# Minibinder swaps against a cellobiose-specific PTS IIA component

The target is the cellobiose-specific IIA component of the PTS system from Carnobacteriaceae.

Target sequence: MEDLETIIFDIIIHSGNARALAYDALEKARSGEYKEIDRLMNECKEEMTLAHNTQTKLVQDEVRGEDVKISLLLIHAQDQLMTSMTEQTLIQQMIEMQKEINTLRE

Starting binder sequence: SEEEEARARAMARVERAIGIGASEIRMIKRVLGAESPKAKRLIRKAIKAGKKYARSQLKGEELEEALEEIEETLLQ

Backbone model:
């Protein structure tokens, strides 16, 4: 029952928090706090799931016959979601690289 | 403790959400003008989303403080 603009900001907020959590996890990898990494990346995935579910609701509404108005603000929200998803994937790889670096420097 | 750490993490997520909302509102004000009826409506929607996020993360006095901060920060 939420209007489109509120949905747009929901996507932006969840995507932004997911991105920040992934970068926090990378910093924990640099400091060797590996247990913190798993918790941070799990929180990142939870935020990403919420953003994606919100986007999925828009697709479901459109399929059910509601007009979903395309706007630059909606496109901006989609950009934030997609870039956050990409950053999560890349950061996971960077974390694995950092762990190898830490091992070599022991 | 674990409970204190979890509350701290929830607060950090809420503070970050406020910052994200503030950044979007600054763009909206720049493009539309702060007094435009459309800008005011969009700002209220951003506030609604920020409050929804805070309610999902916090309870009690921390939630009430966050809700007040959201109004103050995002209406500026």
């Amino acid at each position: 029952m939420e209007d489109l603009e509120t949905i747009i900001f929901d996507i932006i907020i969840h995507s932004g928090n997911a991105r920040a959590l992934a970068y926090d996890a990378l910093e924990k990898a640099r400091s060797g706090e590996y247990k913190e990494i798993d918790r941070l990346m799990n929180e990142c995935k939870e935020e990403m799931t919420l953003a994606h579910n919100t986007q999925t609701k828009l697709v479901q509404d459109e399929v059910r016959g509601e007009d979903v108005k395309i706007s630059l603000l909606l496109i901006h929200a989609q950009d934030q979601l997609m870039t956050s998803m990409t950053e999560q994937t890349l950061i996971q790889q960077m974390i694995e690289m950092q762990k190898e670096i830490n091992t070599l420097r022991e | 403790s674990e409970e204190e750490e979890a509350r701290a993490r929830a607060m950090a997520r809420v503070e970050r959400a406020i910052g994200i909302g503030a950044s979007e509102i600054r763009m909206i004000k720049r493009v539309l003008g702060a007094e435009s009826p459309k800008a005011k409506r969009l700002i209220r929607k951003a506030i609604k989303a920020g409050k929804k996020y805070a309610r999902s993360q916090l309870k009690g006095e921390e939630l009430e403080e966050a809700l007040e901060e959201i109004e103050e920060t995002l209406l500026q």

All structures and effects described here are computed predictions, and none has been confirmed by experiment.

## Trial 1: p.Glu24Leu

Binder Glu24, in helix 1, lies against target Phe9, Ile12 and His76 and forms a hydrogen bond with His76. With leucine in its place, computed binding goes down sharply from the starting design, which remains the baseline.

The variant has no reliably predicted position on the target, so its contacts cannot be described. Leucine might seem suited to neighbors like Phe9 and Ile12, but its side chain cannot form a hydrogen bond, and losing the link to His76 is a plausible cause.

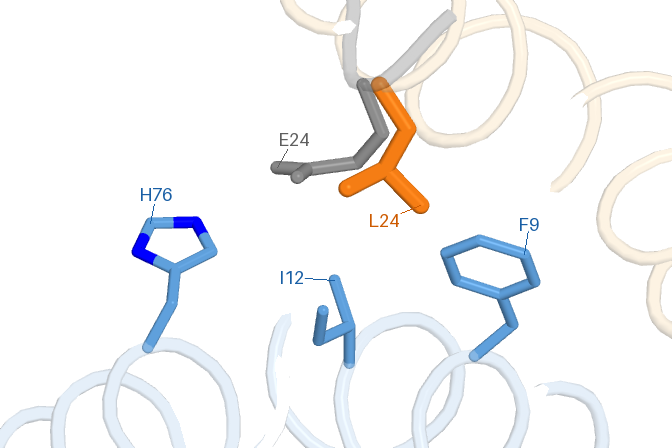
The p.Glu24Leu swap near target Phe9, Ile12 and His76, with the old side chain in gray, the new one in orange and target residues in blue. In every panel, a dashed line is a polar contact in that particular model; the text goes by what most predictions agree on, which may be fewer bonds.

## Trial 2: p.Gly21Leu

Binder Gly21, also in helix 1, has no side chain and makes no consistent contact with the target. Predicted affinity rises when it becomes leucine, and this design is the new baseline.

Leu21 reaches target Phe9 and Ile13. Meanwhile, binder Ile20 loses touch with Ile13, and binder Glu24 with Phe9. The leucine probably fills an empty space over these hydrophobic residues and covers them better than its neighbors did. Leucine also favors a helix more than glycine does, which may help.

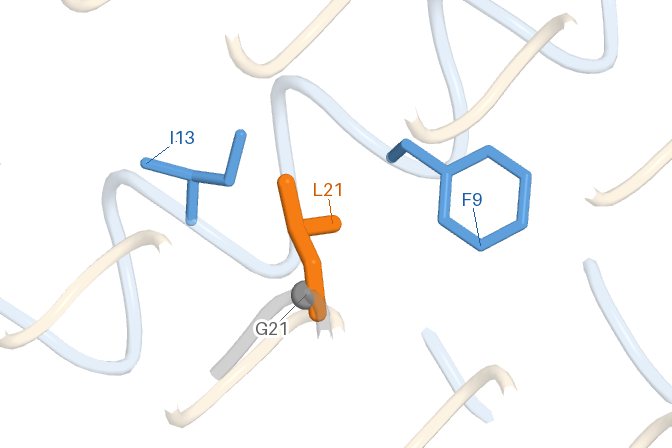
The p.Gly21Leu swap beside target Phe9 and Ile13.

## Trial 3: p.Arg9Gln

Binder Arg9, early in helix 1, forms a salt bridge with target Glu43 while resting against the like-charged target Arg39. A swap to glutamine leaves computed binding about level, and the baseline keeps arginine.

Gln9 still touches Arg39 and now forms a hydrogen bond with it, but the salt bridge is gone. The neutral side chain gives up attraction and repulsion together, so the changes may roughly cancel.

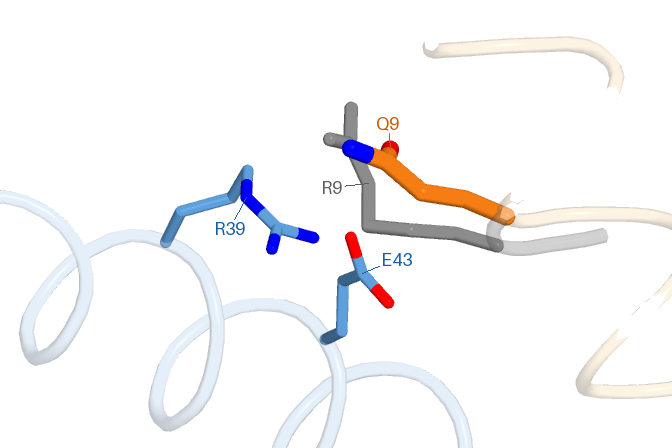
The p.Arg9Gln swap with target Arg39 and Glu43.

## Trial 4: p.Leu42Val

Binder Leu42, in helix 2, rests against target Glu5. The valine variant is a poorer predicted binder than the baseline and is set aside.

Val42 touches target Phe9 instead of Glu5, and across in helix 1, binder Ile20 loses contact with target Ile12. Valine is shorter than leucine and branches next to the backbone. That shape may alter how the binder's helices sit on the target, even though the position stays hydrophobic.

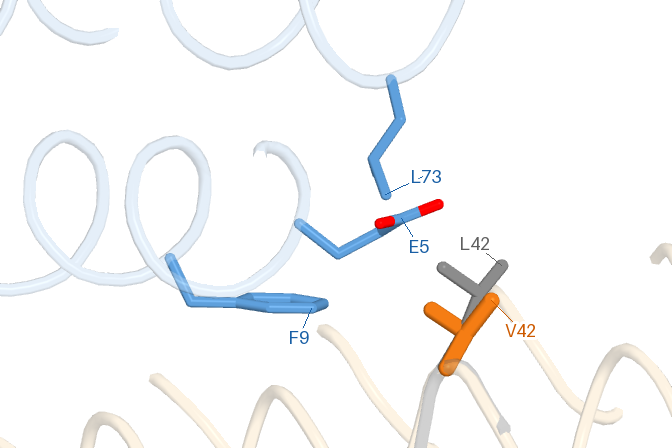
The p.Leu42Val swap with target Glu5, Phe9 and Leu73.

## Trial 5: p.Arg16His

In the baseline, binder Arg16 of helix 1 forms a hydrogen bond with target Asn17, touches Ala20 and makes a salt bridge with Asp24. Histidine here is predicted to bind about as well, and the swap is not carried forward.

His16 preserves the interactions with Asn17 and Ala20 but not the salt bridge. Binder Ile20 also parts from target Ile12. The charge pair with Asp24 appears dispensable, at least while a polar side chain still engages Asn17.

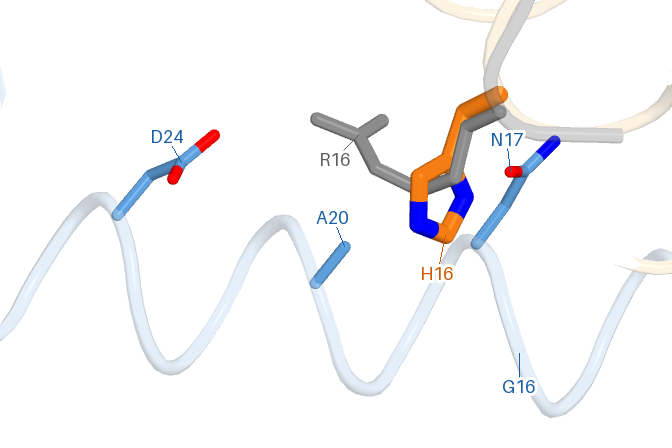
The p.Arg16His swap among target Gly16, Asn17, Ala20 and Asp24.

## Trial 6: p.Lys48Ser

Binder Lys48, in helix 2, leans on target Thr6. Shortening it to serine has an essentially neutral predicted effect, so the baseline stands.

Ser48 makes no lasting contact with the target. Since the lysine had no salt bridge or hydrogen bond across the interface, its contact with Thr6 probably contributes little.

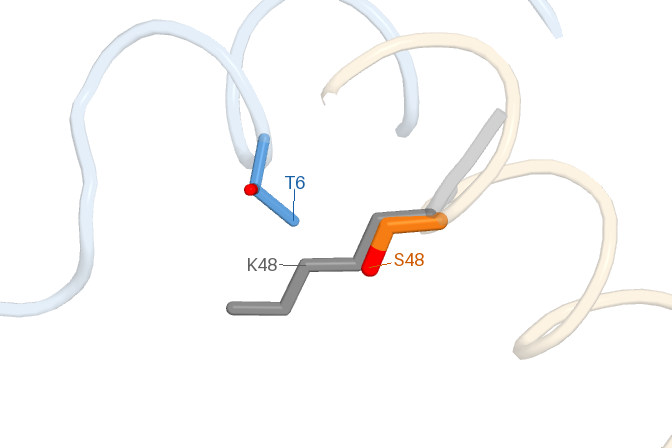
The p.Lys48Ser swap next to target Thr6.

## Trial 7: p.Tyr53Glu

Binder Tyr53, further along helix 2, lies against target Ile13, His14 and Glu47 and forms hydrogen bonds with Asn17 and Glu47. Predicted affinity falls steeply with glutamate, and the baseline retains tyrosine.

Glu53 still touches Ile13, but it loses His14 and the hydrogen bonds, and it brings a negative charge close to Glu47. Binder Arg13 gains a salt bridge with Glu47 while losing its backbone hydrogen bond with target Asn17. The likely problem is a combination of lost ring packing, lost hydrogen bonding and charge repulsion, which the new salt bridge does not offset.

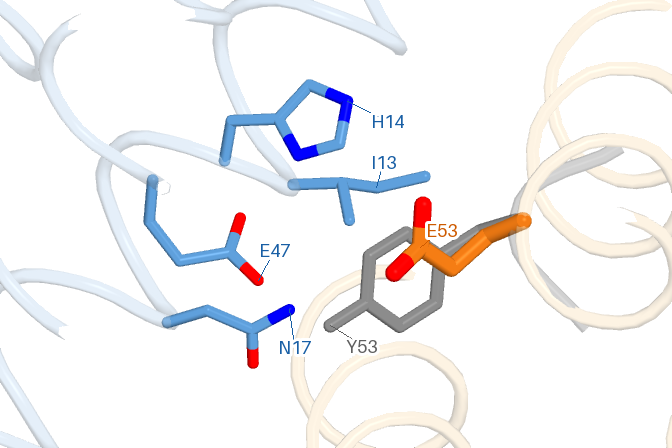
The p.Tyr53Glu swap with target Ile13, His14, Asn17 and Glu47.

## Trial 8: p.Ala49Pro

Binder Ala49 sits within helix 2, its methyl group against target Phe9. The proline variant is predicted to bind worse and is dropped.

Pro49 touches target Thr6 and Asp10 as well as Phe9, but the backbone hydrogen bond between binder Arg13 and target Asn17 disappears. Proline lacks the amide hydrogen that a helix needs for its regular hydrogen bonding. Strain in helix 2 could therefore outweigh any benefit from the added contacts.

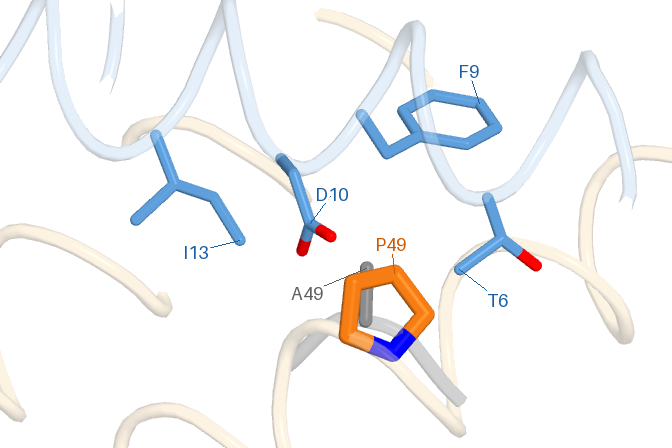
The p.Ala49Pro swap near target Thr6, Phe9, Asp10 and Ile13.

## Trial 9: p.Leu42His

This trial replaces binder Leu42, the helix 2 residue touching target Glu5, with histidine. Computed binding goes down by a wide margin, and leucine stays.

His42 remains against Glu5 and adds a hydrogen bond to it, while neighboring binder Arg41 loses its salt bridge with the same glutamate. That exchange alone does not readily explain so large a drop. A flat, polar ring may be a poor fit for a space that suits leucine's flexible, nonpolar side chain.

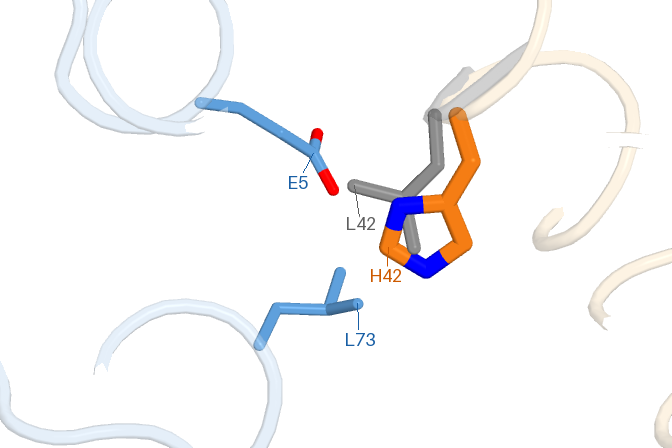
The p.Leu42His swap with target Glu5 and Leu73.

## Trial 10: p.Leu42Trp

Here binder Leu42, still resting on target Glu5, becomes tryptophan. The predicted effect is negative, though milder than with histidine, and the baseline is unchanged.

Trp42 keeps the Glu5 contact and also reaches target Leu73. These contacts do not account for the decline. As with valine and histidine, a mismatch in shape is possible, and extra hydrophobic surface is evidently not enough to improve the prediction.

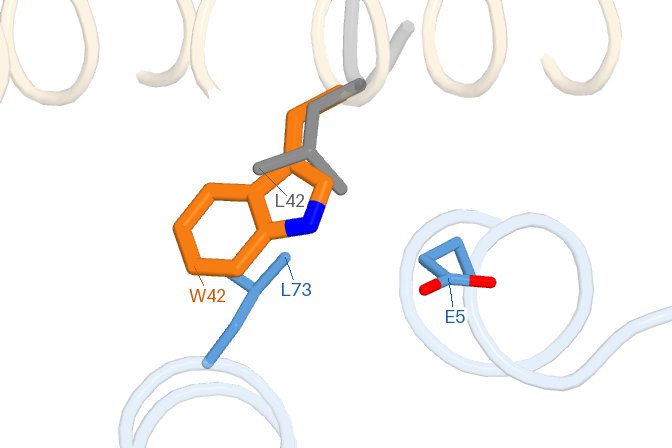
The p.Leu42Trp swap beside target Glu5 and Leu73.

## Trial 11: p.Lys52Gly

Binder Lys52, in helix 2, touches target Glu2 and forms salt bridges with Glu2 and Asp10. Computed binding holds roughly steady when glycine removes the side chain, and the swap is not adopted.

Gly52 has no persistent contact with the target. Salt bridges exposed to water often add little, because the charges are already well solvated when apart, and that may be the case here.

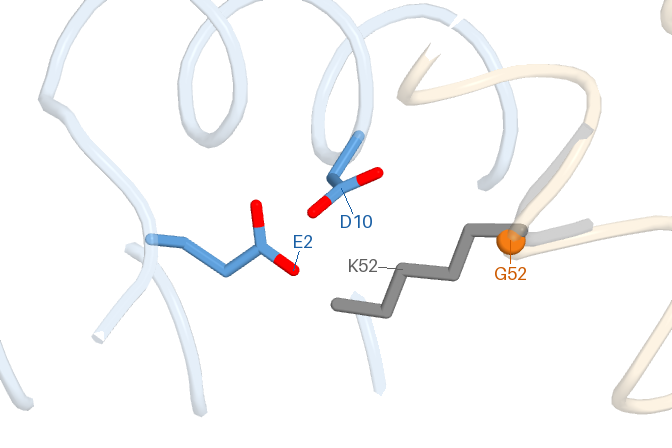
The p.Lys52Gly swap with target Glu2 and Asp10.

## Trial 12: p.Glu24Ile

In the current baseline, binder Glu24 touches target Ile12 and His76 and keeps its hydrogen bond with His76. Isoleucine at this position makes a far poorer predicted binder, so glutamate remains.

Ile24 only grazes target Phe9, Ile12, Leu73 and His76. Other parts of helix 1 loosen too: binder Arg13 loses its backbone hydrogen bond with Asn17, Ile20 leaves Ile12, and Ile28 leaves Phe9. In helix 2, Lys45 gains a salt bridge with target Glu5. Together with the leucine result, this suggests that the bond to His76 helps hold helix 1 in position.

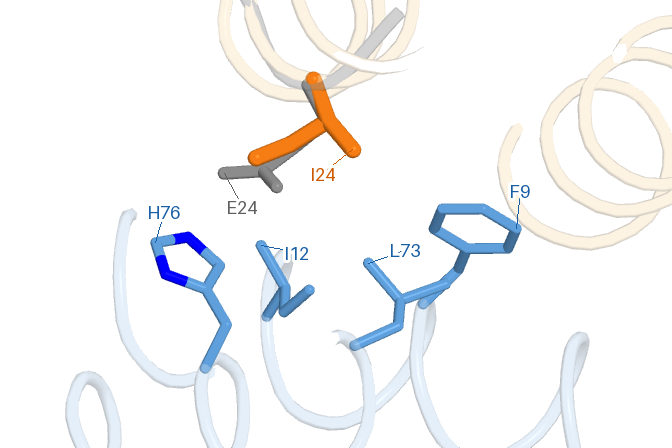
The p.Glu24Ile swap among target Phe9, Ile12, Leu73 and His76.

## Trial 13: p.Ala39Thr

Binder Ala39 lies near the start of helix 2 and has no consistent contact with the target. With threonine, computed binding goes up, and the design carrying both Leu21 and Thr39 becomes the baseline.

Thr39 makes no regular contact with the target either, so direct interactions do not explain the gain. The slightly larger side chain might adjust the binder's own packing, but that is conjecture.

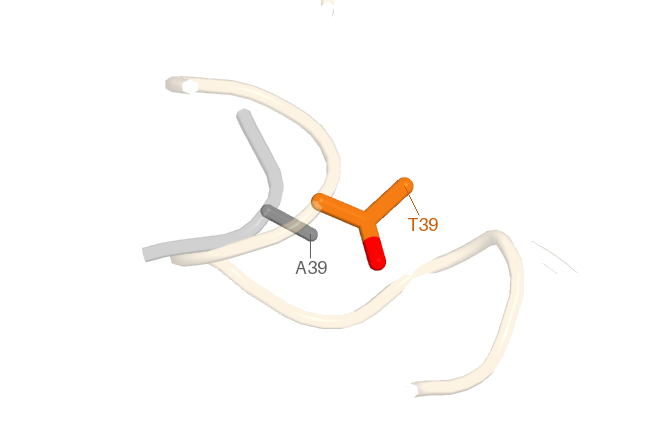
The p.Ala39Thr swap, with no target residue close enough to be drawn.

## Trial 14: p.Lys48Tyr

Binder Lys48, whose partner is target Thr6, is swapped for tyrosine. Predicted affinity is about the same as for the new baseline, which keeps lysine.

Tyr48 rests on Thr6 much as lysine did and finds no further partner. With a small polar residue and a large aromatic one both tolerated, this position appears to have little influence on the interface.

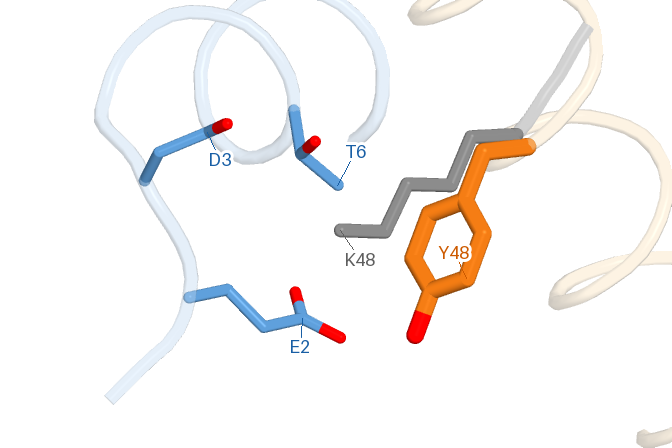
The p.Lys48Tyr swap near target Glu2, Asp3 and Thr6.

## Trial 15: p.Leu42Phe

Binder Leu42 now touches target Leu73 as well as Glu5. The phenylalanine variant is predicted to bind much worse and is discarded.

Phe42 contacts target Phe9 and Leu73 but leaves Glu5. In helix 1, binder Arg13 loses its backbone hydrogen bond with Asn17, and Ile20 and Ile28 separate from Ile12 and Phe9, respectively. The rigid ring may displace that helix. Size alone is not the explanation, since the larger tryptophan costs less and the smaller valine is also unfavorable. The position seems to depend on leucine's particular shape.

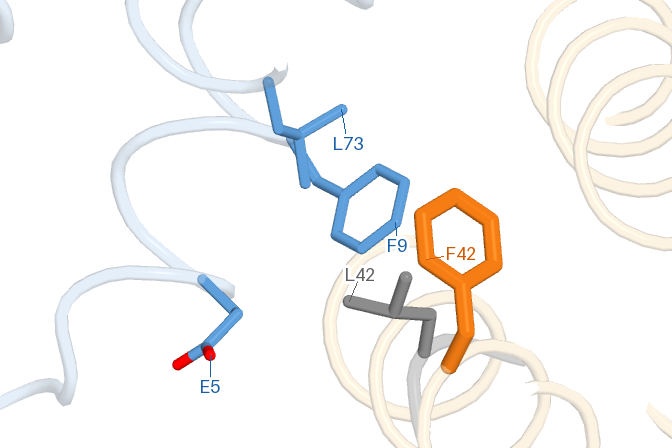
The p.Leu42Phe swap with target Glu5, Phe9 and Leu73.

## Trial 16: p.Glu24Val

Valine replaces binder Glu24, which lies against target Ile12 and His76 and is hydrogen-bonded to the histidine. The predicted effect is strongly negative, and the baseline holds.

Val24 touches only target Phe9. Binder Ile28 loses its contact with Phe9, and binder Leu42 its contact with Leu73. Leucine, isoleucine and valine differ in shape, but none can hydrogen-bond to His76, so the missing polar group is the simplest shared explanation. Glutamate's longer reach may also matter.

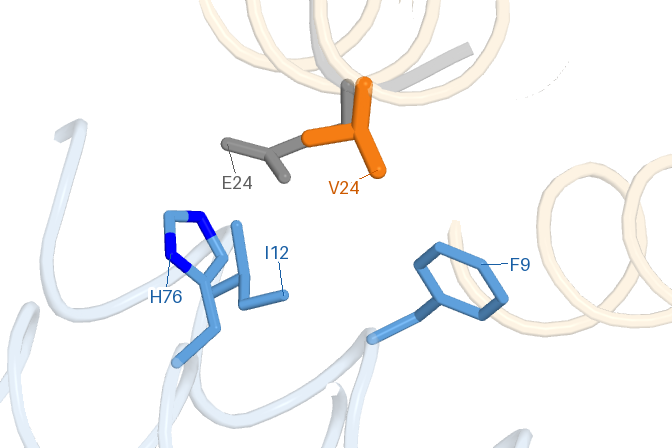
The p.Glu24Val swap beside target Phe9, Ile12 and His76.

## Trial 17: p.Arg41Asn

Binder Arg41, in helix 2, forms a salt bridge with target Glu5. Changing it to asparagine makes little difference to computed binding, and arginine is retained.

The shorter, neutral Asn41 has no stable contact with the target, so the salt bridge appears to contribute little. This also suggests that its loss is not the main reason for the drop with p.Leu42His.

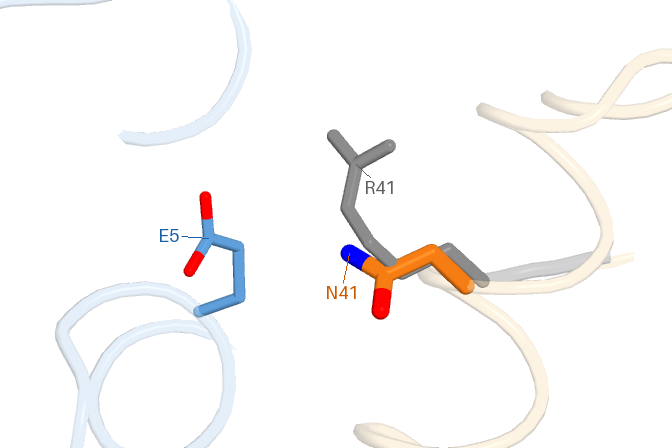
The p.Arg41Asn swap next to target Glu5.

## Trial 18: p.Tyr53Phe

Binder Tyr53 touches target Ile13, His14 and Glu47, with hydrogen bonds to Asn17 and Glu47. Phenylalanine removes just its hydroxyl group. Predicted affinity falls, and the baseline keeps tyrosine.

Phe53 stays against Ile13 and His14 but loses the hydrogen bonds and the Glu47 contact. The backbone hydrogen bond between binder Arg13 and target Asn17 goes as well. The decline is smaller than with glutamate, consistent with both the ring and the hydroxyl contributing, although glutamate's charge clouds that comparison.

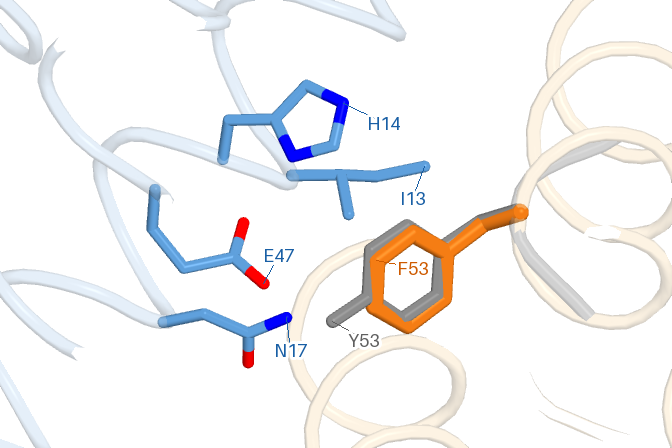
The p.Tyr53Phe swap with target Ile13, His14, Asn17 and Glu47.

## The resulting design

The best design is p.Gly21Leu/p.Ala39Thr. It is a far better predicted binder than the starting design, and its interface is modelled with confidence.

Final binder sequence: SEEEEARARAMARVERAIGILASEIRMIKRVLGAESPKTKRLIRKAIKAGKKYARSQLKGEELEEALEEIEETLLQ

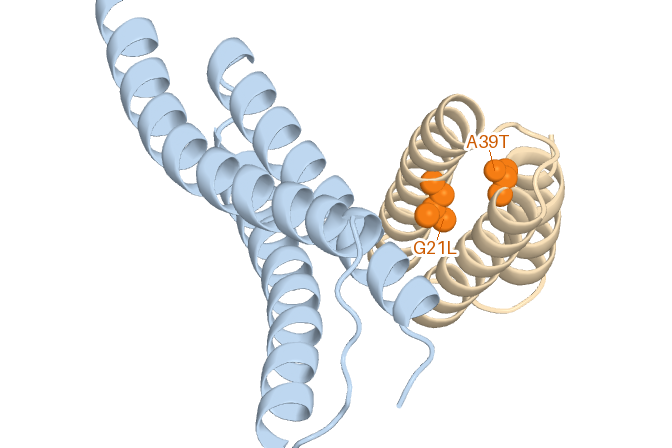
The whole final complex, with the target in pale blue, the binder in pale orange and the side chains changed from the start as orange spheres.

## What this target wants from a binder

The predictions favor nonpolar cover over target Phe9, Ile12 and Ile13, with specific hydrogen bonds on either side. Leucine at binder position 21 improves on glycine by reaching Phe9 and Ile13. Binder Ile20, Ile28, Ala46 and Ala49 also line this patch, though only Ala49 is tested among them.

Three further binder positions appear to carry the interface. Position 24 favors glutamate, which hydrogen-bonds to target His76. Position 53 favors tyrosine, with its ring against target Ile13 and His14 and its hydroxyl bonded to Asn17 and Glu47. Position 42 favors leucine, next to target Glu5 and Leu73. Threonine is preferred to alanine at binder position 39, for reasons the contacts do not reveal.

Binder Arg9, Arg16, Arg41, Lys48 and Lys52 each tolerate the swaps tried individually, so their charges seem a low priority. The predictions argue against aliphatic residues at position 24, valine or aromatic rings at 42, proline at 49, and either removing the hydroxyl or introducing a negative charge at 53.